The target is the UPF0235 protein HKO70_01645 from Acidimicrobiia.

Target sequence: MADPLRFEVRVRPRARSTSVGGTWGPADALVVSVTAPAVDGQGNRAVLKLLASALHVRPRQLSIASGAHHRSKVIELSDPPPGTRDRLEHLRVDPG

Starting nanobody, numbered sequentially along the chain: EVQLVESGGGLVQAGGSLRLSCVASGIIADDSPLAWYRQPPGNERDWVATIRRERTRYADSVKGRFTVSRDNAKNTLYLQMNSLEPEDTATYYCWDAKNKIWGQGTLVTVSS

Co-folded model of the target and the binder:
């Protein structure tokens, strides 16, 4: 079992479409755009589902470690597959 | 339009060192994420390292051996590669994430 990975995200709610990629702020938070509001249970589930798809992990491996009611959240990924850190940075720099 | 040109690739023996340069034709903003990728023969392009402002990040396979840096006055991104291994053999590309521009690549071959 690999150690959990924590990373920051910045949620952009009420977007025209969903996406994962790019960074926000000095901590290089990964940007997640969702069509739902960012600060309720539906918004949080949408964020985790998008992250799971983008990182090629199962949604149940992801949780919100802090910031459930804020646009800035810390995400925890349990049992990350090999190469997850590299994939996370790939999403941050978004080569398309 | 900004263009990126990599240089400094070549043949080096395992355990050796090499420094790659990526020169931009235009001004690169300090907050632009700049990255190195590499494409081993017959494989996909893999992320290697990123620099944004003062923050650097590295792929696990190169941590402690590679150092990314930038010289904003020269519009140049660097990759210092130490303790090279045959598995580091690849074409190395620089990437400007803000402008979404790839360089043309420079080949690095590490012989045992």
């Amino acid at each position: 079992m690999a150690d959990p990975l924590r990373f920051e995200v910045r949620v952009r709610p009420r977007a025209r479409s969903t996406s994962v990629g790019g960074t926000w702020g000095p901590a290089d938070a990964l940007v997640v755009s969702v069509t739902a509001p960012a600060v309720d249970g539906q918004g949080n589930r949408a964020v985790l589902k998008l992250l799971a798809s983008a990182l090629h992990v199962r949604p149940r491996q992801l949780s919100i470690a802090s910031g459930a009611h804020h646009r800035s959240k810390v995400i925890e990924l349990s049992d990350p597959p090999p190469g997850t850190r590299d994939r996370l940075e790939h999403l941050r720099v978004d080569p398309g | 339009e900004v263009q990126l040109v990599e240089s400094g690739g070549g043949l080096v023996q395992a355990g050796g060192s090499l420094r790659l340069s990526c020169v931009a034709s235009g001004i690169i903003a300090d907050d632009s994420p700049l990255a190195w990728y590499r494409q081993p023969p017959g494989n996909e392009r893999d992320w290697v390292a990123t620099i944004r402002r003062e923050r650097t990040r590295y792929a696990d396979s190169v941590k402690g051996r590679f150092t990314v840096s930038r010289d904003n006055a020269k519009n140049t991104l660097y990759l210092q590669m130490n303790s090279l291994e045959p598995e580091d053999t690849a074409t190395y590309y620089c990437w400007d994430a803000k402008n979404k521009i790839w360089g043309q690549g420079t080949l690095v071959t590490v012989s045992s």

All structures and binding outcomes here are computed predictions, and none comes from an assay.

Once Arg53Tyr and Trp95Met are made, the binder is predicted to grip the target more loosely than the starting design does. Arg53, in CDR2, only grazes target Gly25, Pro26 and Asp28. Trp95, in CDR3, hydrogen-bonds to the backbone of target Val93 and packs against Val93, Asp94 and Pro95. The variant has no reliable pose. Methionine lacks the indole NH and broad ring, a plausible cost, though either mutation could be responsible.

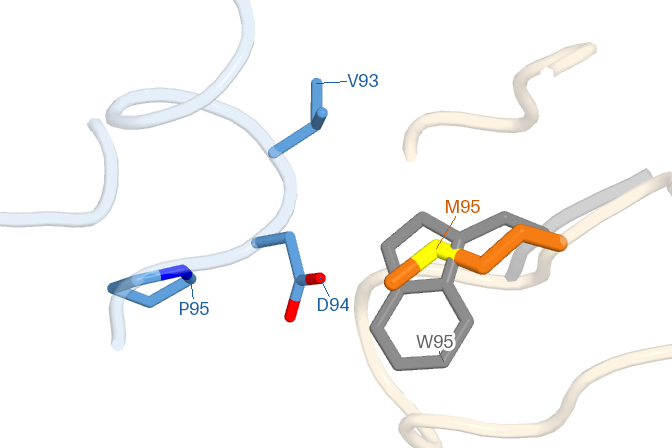
Trp95Met beside target Val93, Asp94 and Pro95, with the old side chain gray, the new one orange and target residues blue. Each close-up shows one of several predicted models, with close polar atoms joined by dashes; some don't hold up in repeat predictions, and the text doesn't count them.

Variant Arg55Leu with Trp95Arg is predicted to be affinity-lowering. Arg55, in CDR2, forms a salt bridge with target Asp28 and a hydrogen bond to the backbone of Pro26, and leucine can do neither. Arginine at 95 could in principle pair with target Asp94, but no dependable pose emerges to support that.

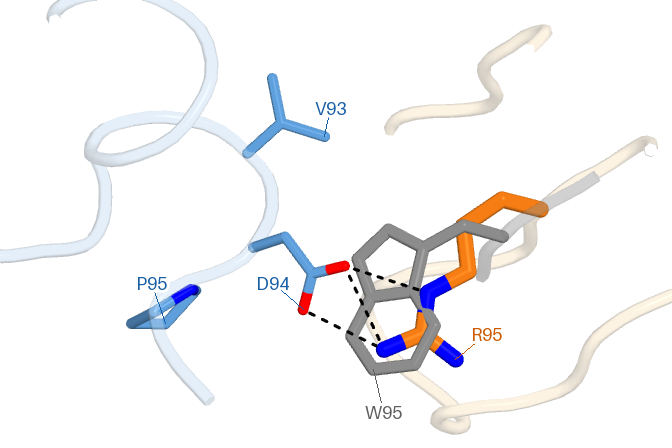
Trp95Arg with target Val93, Asp94 and Pro95.

It would seem from the model that Arg52Lys with Arg57Leu leaves affinity lower. Both CDR2 arginines form salt bridges with target Asp28. Arg52 also hydrogen-bonds to target Thr23, while Arg57 pairs with target Glu89 and lies near the like-charged Arg92. The variant's placement is uncertain. Lysine keeps the charge with fewer hydrogen-bond donors, and leucine drops it, so the hold on the acidic residues may suffer.

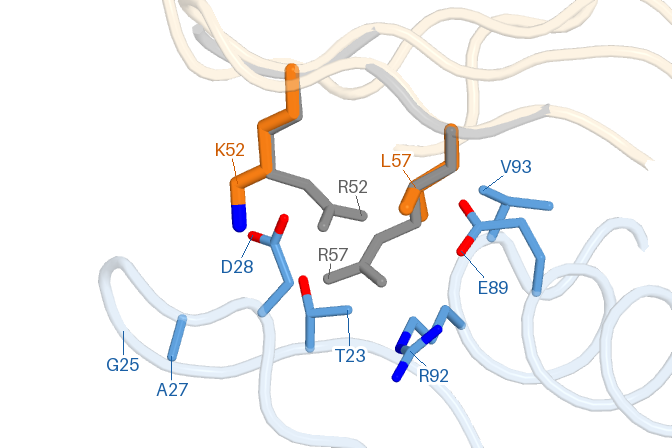
Arg57Leu and Arg52Lys laid onto the earlier pose, near target Thr23, Asp28, Glu89 and Arg92.

Applied to this binder, Arg57Met with Lys100Leu is predicted to be detrimental to binding. Lys100, in CDR3, forms a salt bridge with target Asp94, so the pair removes charge partners for target Asp28, Glu89 and Asp94 at once. The model cannot settle on a pose, and the two losses cannot be weighed separately.

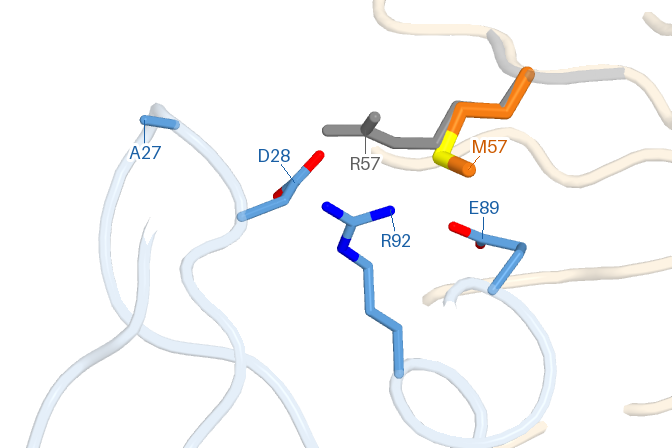
Arg57Met laid onto the earlier pose, near target Asp28, Glu89 and Arg92.

When Thr50Phe and Ala59Asn are introduced in CDR2, the modelled complex is weaker. Thr50 hydrogen-bonds to Glu89 and packs against Glu89 and Val93 on the target's helix, whereas Ala59 only brushes target Asp86. Phenylalanine has no hydroxyl and may be too bulky here, but there is no trustworthy pose to check.

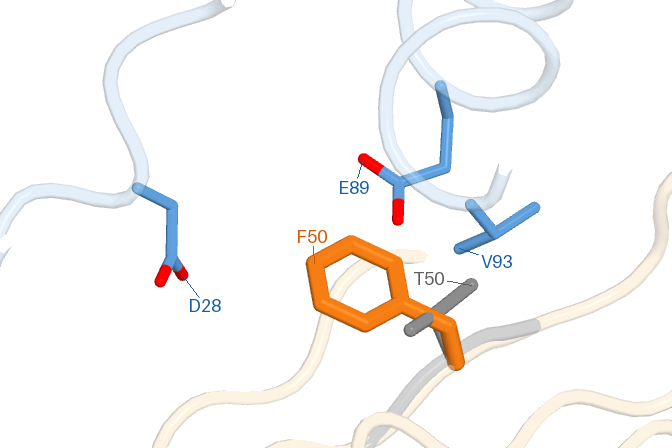
Thr50Phe laid onto the earlier pose, near target Asp28, Glu89 and Val93.

Thr50Val with Lys100Leu seems, in the prediction, to hurt binding badly. Valine has threonine's shape without the hydroxyl that bonds to target Glu89, and leucine cannot replace the salt bridge to target Asp94. The binding mode becomes unclear, perhaps because polar contacts go from both CDR2 and CDR3.

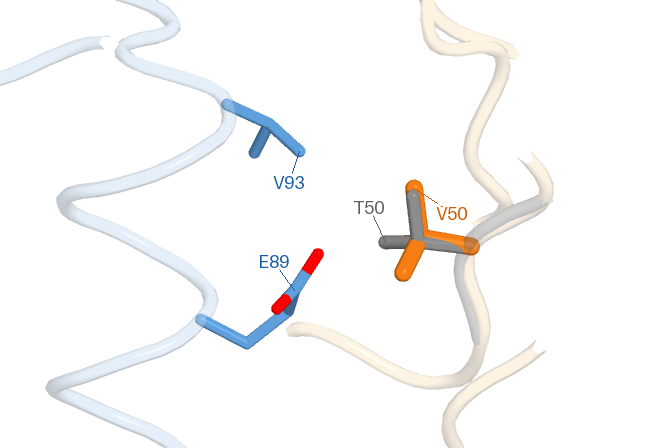
Thr50Val laid onto the earlier pose, near target Glu89 and Val93.

With Arg55Trp alone, the binder is expected to hold the target more loosely than the best design so far, still the starting one. No clear pose is found. Tryptophan cannot form the salt bridge to target Asp28, which suggests that in the starting arrangement this position is better served by charge than by bulk.

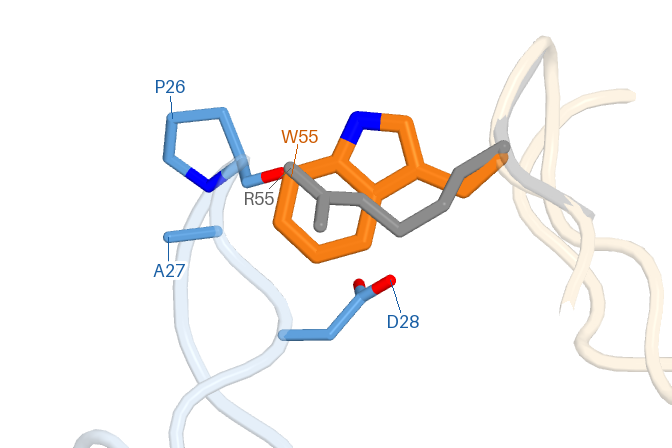
Arg55Trp laid onto the earlier pose, near target Pro26, Ala27 and Asp28.

Variant Thr50Glu with Arg53Phe is computed to be affinity-lowering. The glutamate would put a negative charge beside target Glu89, where threonine offers a hydrogen bond. Since the binder's Arg53 makes so little contact, repulsion at 50 is a reasonable guess, although the pose is unresolved and the mutations come together.

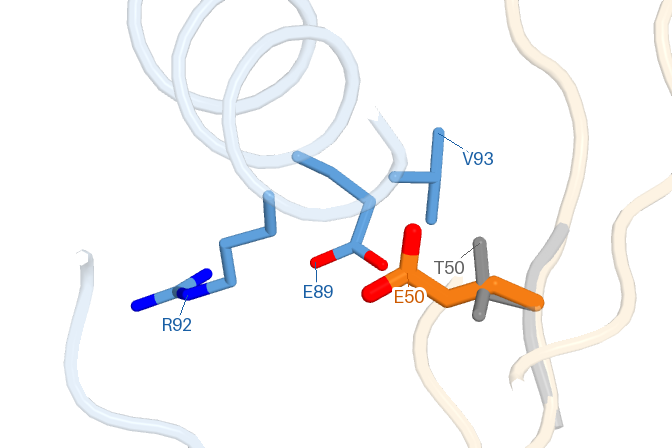
Thr50Glu laid onto the earlier pose, near target Glu89, Arg92 and Val93.

Thr50Gly would seem to leave predicted affinity far lower. Glycine gives up both the hydrogen bond to target Glu89 and the packing against Glu89 and Val93, and it makes the backbone more flexible. The model finds no convincing placement. As a lone mutation, this shows that the starting design depends on the side chain at 50.

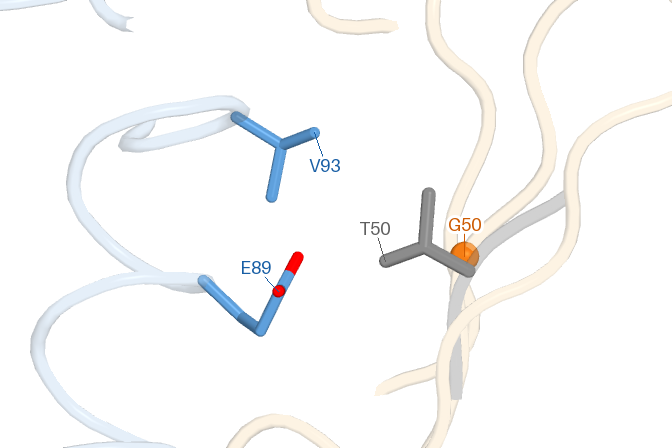
Thr50Gly with target Glu89 and Val93.

Arg52Leu with Arg55Ile is predicted to be detrimental to binding. These hydrophobic side chains cannot keep the salt bridges to target Asp28 or the hydrogen bonds to target Thr23 and the Pro26 backbone. The pose is again ill defined, consistent with this part of the target needing polar partners.

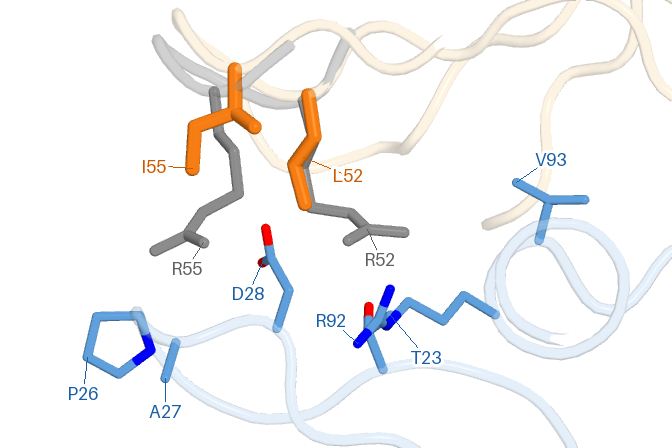
Arg52Leu and Arg55Ile with target Thr23, Pro26 and Asp28.

When Trp95Leu and Ala97Ser are introduced in CDR3, the modelled complex is tighter, and this becomes the best design so far. Leu95 keeps only the packing on target Pro95 and loses the hydrogen bond to the Val93 backbone. Ser97 now bonds to that backbone, while packing against Val93 as alanine does. The binder's Lys100 also gains a hydrogen bond to the backbone of target Asp94 and packs against Pro95 and Gly96. Serine may compensate for the missing indole NH, but the gain belongs to the pair.

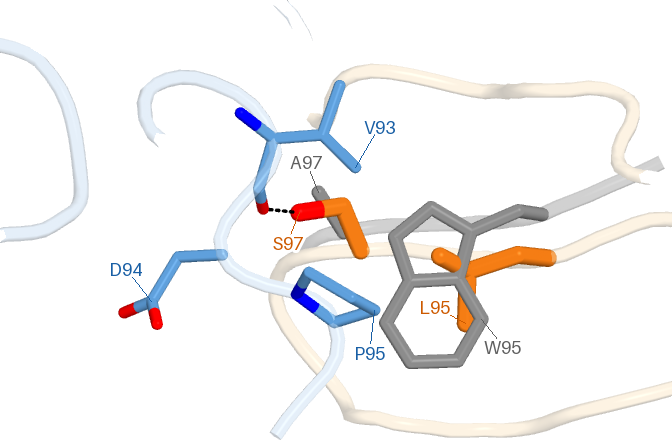
Trp95Leu and Ala97Ser with target Val93, Asp94 and Pro95.

Added to that design, Ser32Ala with Arg57Tyr seems to help predicted binding greatly, and both are carried forward. Position 32, in CDR1, has no steady target contact before or after. Tyr57 gives up arginine's salt bridges to target Asp28 and Glu89 and lies against Arg85, Asp86 and Glu89 along the helix. The ring offers a broad packing surface and removes a positive charge from beside target Arg92, which may explain the gain.

The pose shifts as well. The binder's Arg52 picks up a salt bridge to target Glu89, though it now sits near Arg92 itself. Framework Trp47 gains packing on target His90, while framework Tyr37 loses its contacts with His90 and Val93.

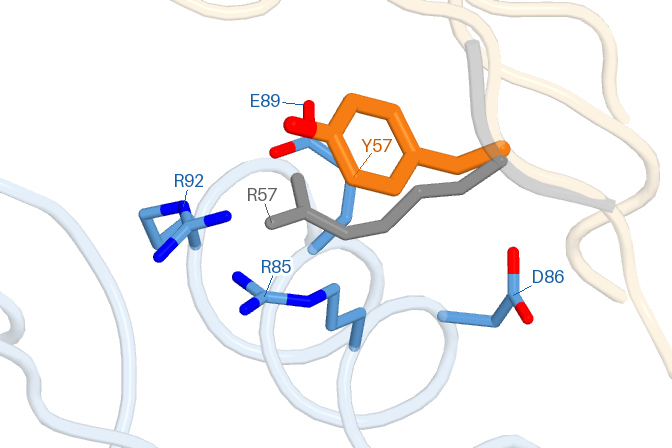
Arg57Tyr with target Arg85, Asp86, Glu89 and Arg92, the old binder laid onto the new pose.

Once Thr50Ser and Ser97Tyr are made, the binder is predicted to grip far more loosely than the best design so far. In the shifted pose Thr50 simply packs against target Glu89, and serine does the same. Ser97 now just packs against target Val93, whereas Tyr97 touches Arg92 and Val93 and hydrogen-bonds to the Arg92 backbone. The binder's Leu95, however, loses contact with target Pro95. The larger ring may disturb how CDR3 sits, though Ser50 could share the blame.

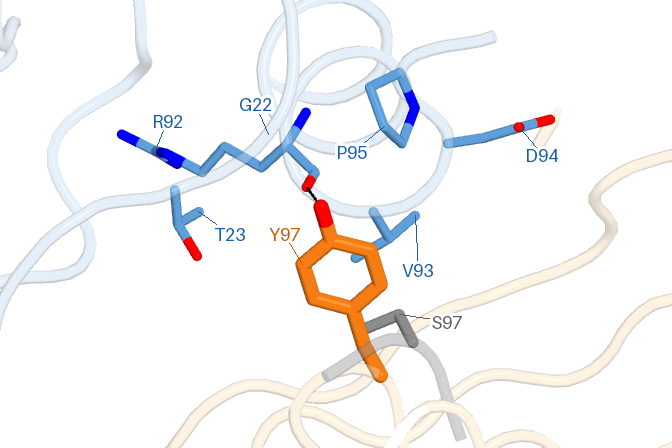
Ser97Tyr with target Arg92, Val93, Asp94 and Pro95.

Variant Tyr58Ile is predicted to be strongly affinity-lowering. Tyr58, in CDR2, hydrogen-bonds to target Asp86 through its backbone, which isoleucine could also do, so the contacts do not explain the result. The variant has no reliable pose. One possibility is that the tyrosine helps hold this stretch of the binder in shape.

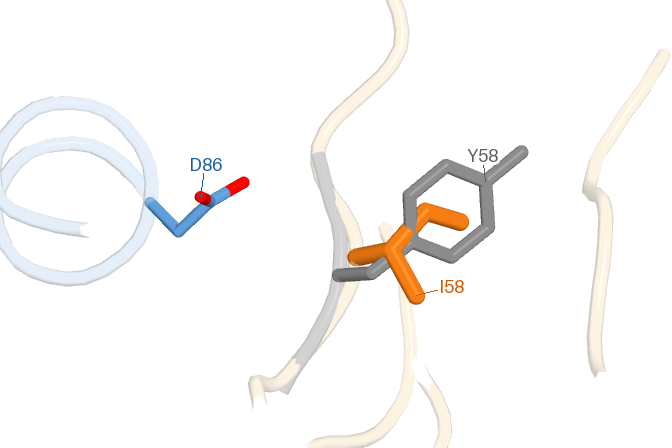
Tyr58Ile laid onto the earlier pose, near target Asp86.

It would seem that Ser97Thr leaves computed affinity far lower. Threonine keeps the hydroxyl and adds only a methyl group, yet the model can no longer place the binder with confidence. Ser97 packs against target Val93, and the result suggests little room there for a branched side chain.

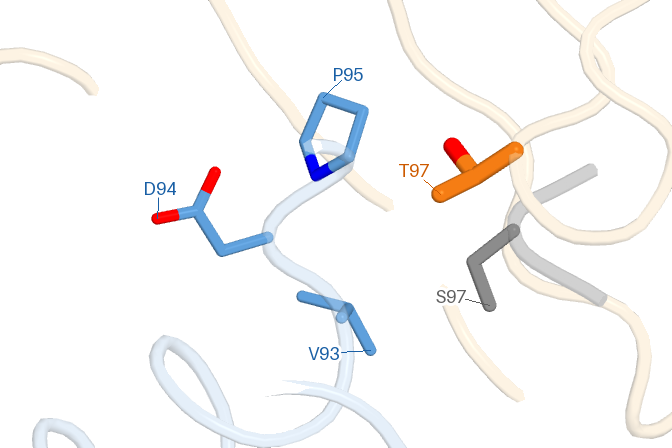
Ser97Thr with target Val93, Asp94 and Pro95.

Applied to the best design so far, Leu95Trp is predicted to be beneficial for binding, and it is kept. The restored tryptophan packs on target Pro95 as leucine does and adds a hydrogen bond to the Val93 backbone. The binder's Tyr37 gains packing on Pro95, while its Lys100 loses it. An indole can both cover a proline and donate a hydrogen bond, which probably accounts for its advantage. This also hints that the earlier gain from Trp95Leu with Ala97Ser owes more to serine, although the pose has since changed.

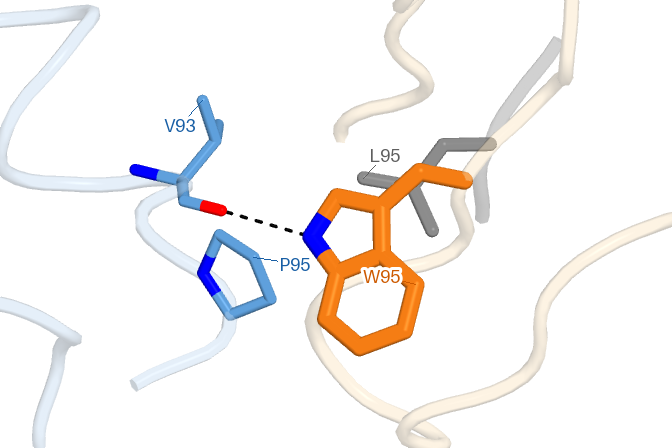
Leu95Trp with target Val93 and Pro95.

When Tyr57Arg and Trp95Leu are introduced, the modelled complex is far weaker. Arg57 regains its salt bridges to target Asp28 and Glu89, but lies near Arg92 again and lacks the packing on Arg85 and Asp86. Leu95 loses the bond to the target's Val93 backbone. The pose shifts, returning the binder's Tyr37 to target His90 and taking its Thr50 and Arg52 away from their Glu89 contacts. Ala32 is still present, which points to Tyr57 as the main source of the earlier large gain.

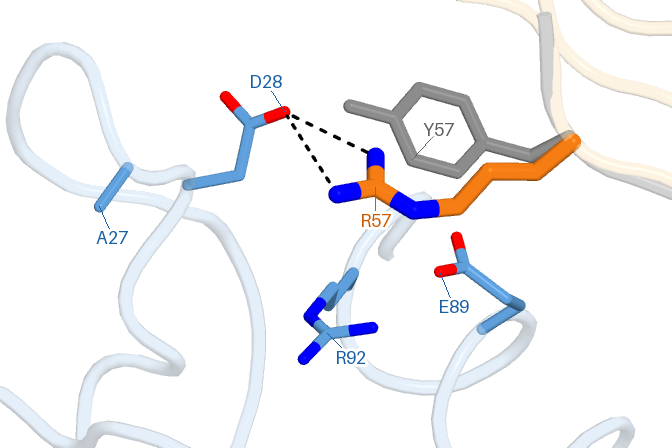
Tyr57Arg with target Asp28, Glu89 and Arg92, the old binder laid onto the new pose.

Tyr57Ile with Ser97Ile seems to hurt predicted binding severely. Isoleucine replaces the flat ring that lies along target Arg85, Asp86 and Glu89, and also puts a branched side chain next to target Val93. No credible pose results. The threonine variant already suggests crowding at 97, so the cost of Ile57 itself is unknown.

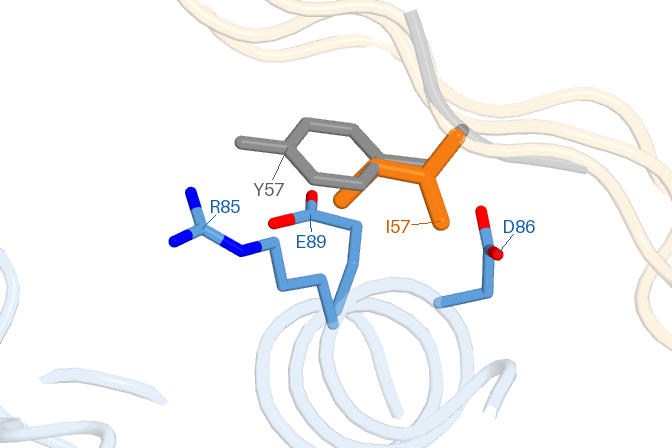
Tyr57Ile laid onto the earlier pose, near target Arg85, Asp86 and Glu89.

With Tyr57Ala and Tyr58Trp, the binder is expected to grip more loosely than the best design so far. Ala57 still touches target Asp86 and Glu89 but no longer reaches Arg85. Trp58 loses the backbone hydrogen bond to Asp86 and only skims that residue. Elsewhere, the binder's Ala35 gains packing on target Val93 and its Arg52 on Asp28 and Arg92, while its Thr50 leaves Glu89. The new contacts apparently do not make up for a poorer hold on the helix.

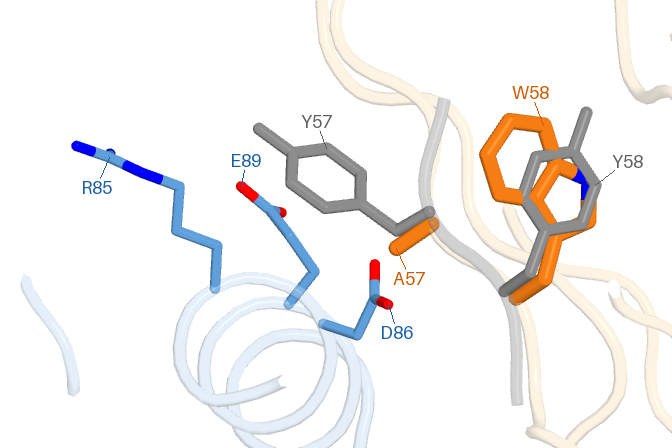
Tyr57Ala and Tyr58Trp with target Arg85, Asp86 and Glu89.

The best design overall carries Ser32Ala, Arg57Tyr and Ala97Ser, with the original tryptophan back at 95. It is predicted to bind far better than the starting design, and its interface is modelled with confidence.

Final sequence: EVQLVESGGGLVQAGGSLRLSCVASGIIADDAPLAWYRQPPGNERDWVATIRRERTYYADSVKGRFTVSRDNAKNTLYLQMNSLEPEDTATYYCWDSKNKIWGQGTLVTVSS

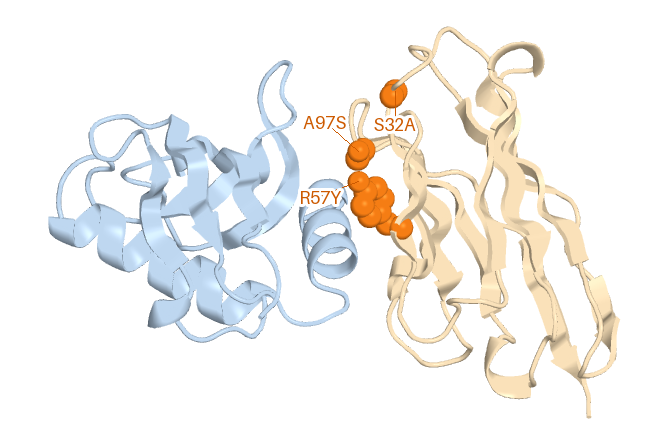
The whole final complex, with the target pale blue, the binder pale orange and the side chains that differ from the start as orange spheres.

The predictions favor a binder that covers the target's helix from Arg85 to Val93 and the following loop with aromatic side chains. Tyr57 lies along target Arg85, Asp86 and Glu89, and Trp47 against Asp86 and His90. The binder's Tyr37, Trp95 and Trp102 gather around target Pro95, with Tyr37 and Trp95 also hydrogen-bonding to the Val93 backbone. Small side chains fit in between: threonine at 50 against target Glu89, and serine at 97 against target Val93. Tyrosine is preferred at 58, whose backbone bonds to target Asp86.

Positive residues meet the target's acids, with Arg52 pairing with Asp28 and Glu89, Lys98 with Asp28, and Lys63 with Asp86, although the lysines' contributions are untested. Charge needs careful placement, because target Arg85 and Arg92 lie close by, and tyrosine appears to serve better than arginine at 57. The binder's Arg55 matters in the starting pose but ends up near target Arg85 with no salt bridge, so its final value is uncertain.

The predictions argue against branched or bulky residues at 97, glycine at 50, isoleucine at 58, giving up the indole at 95, and swapping the charged partners of the target's acids for aliphatic side chains.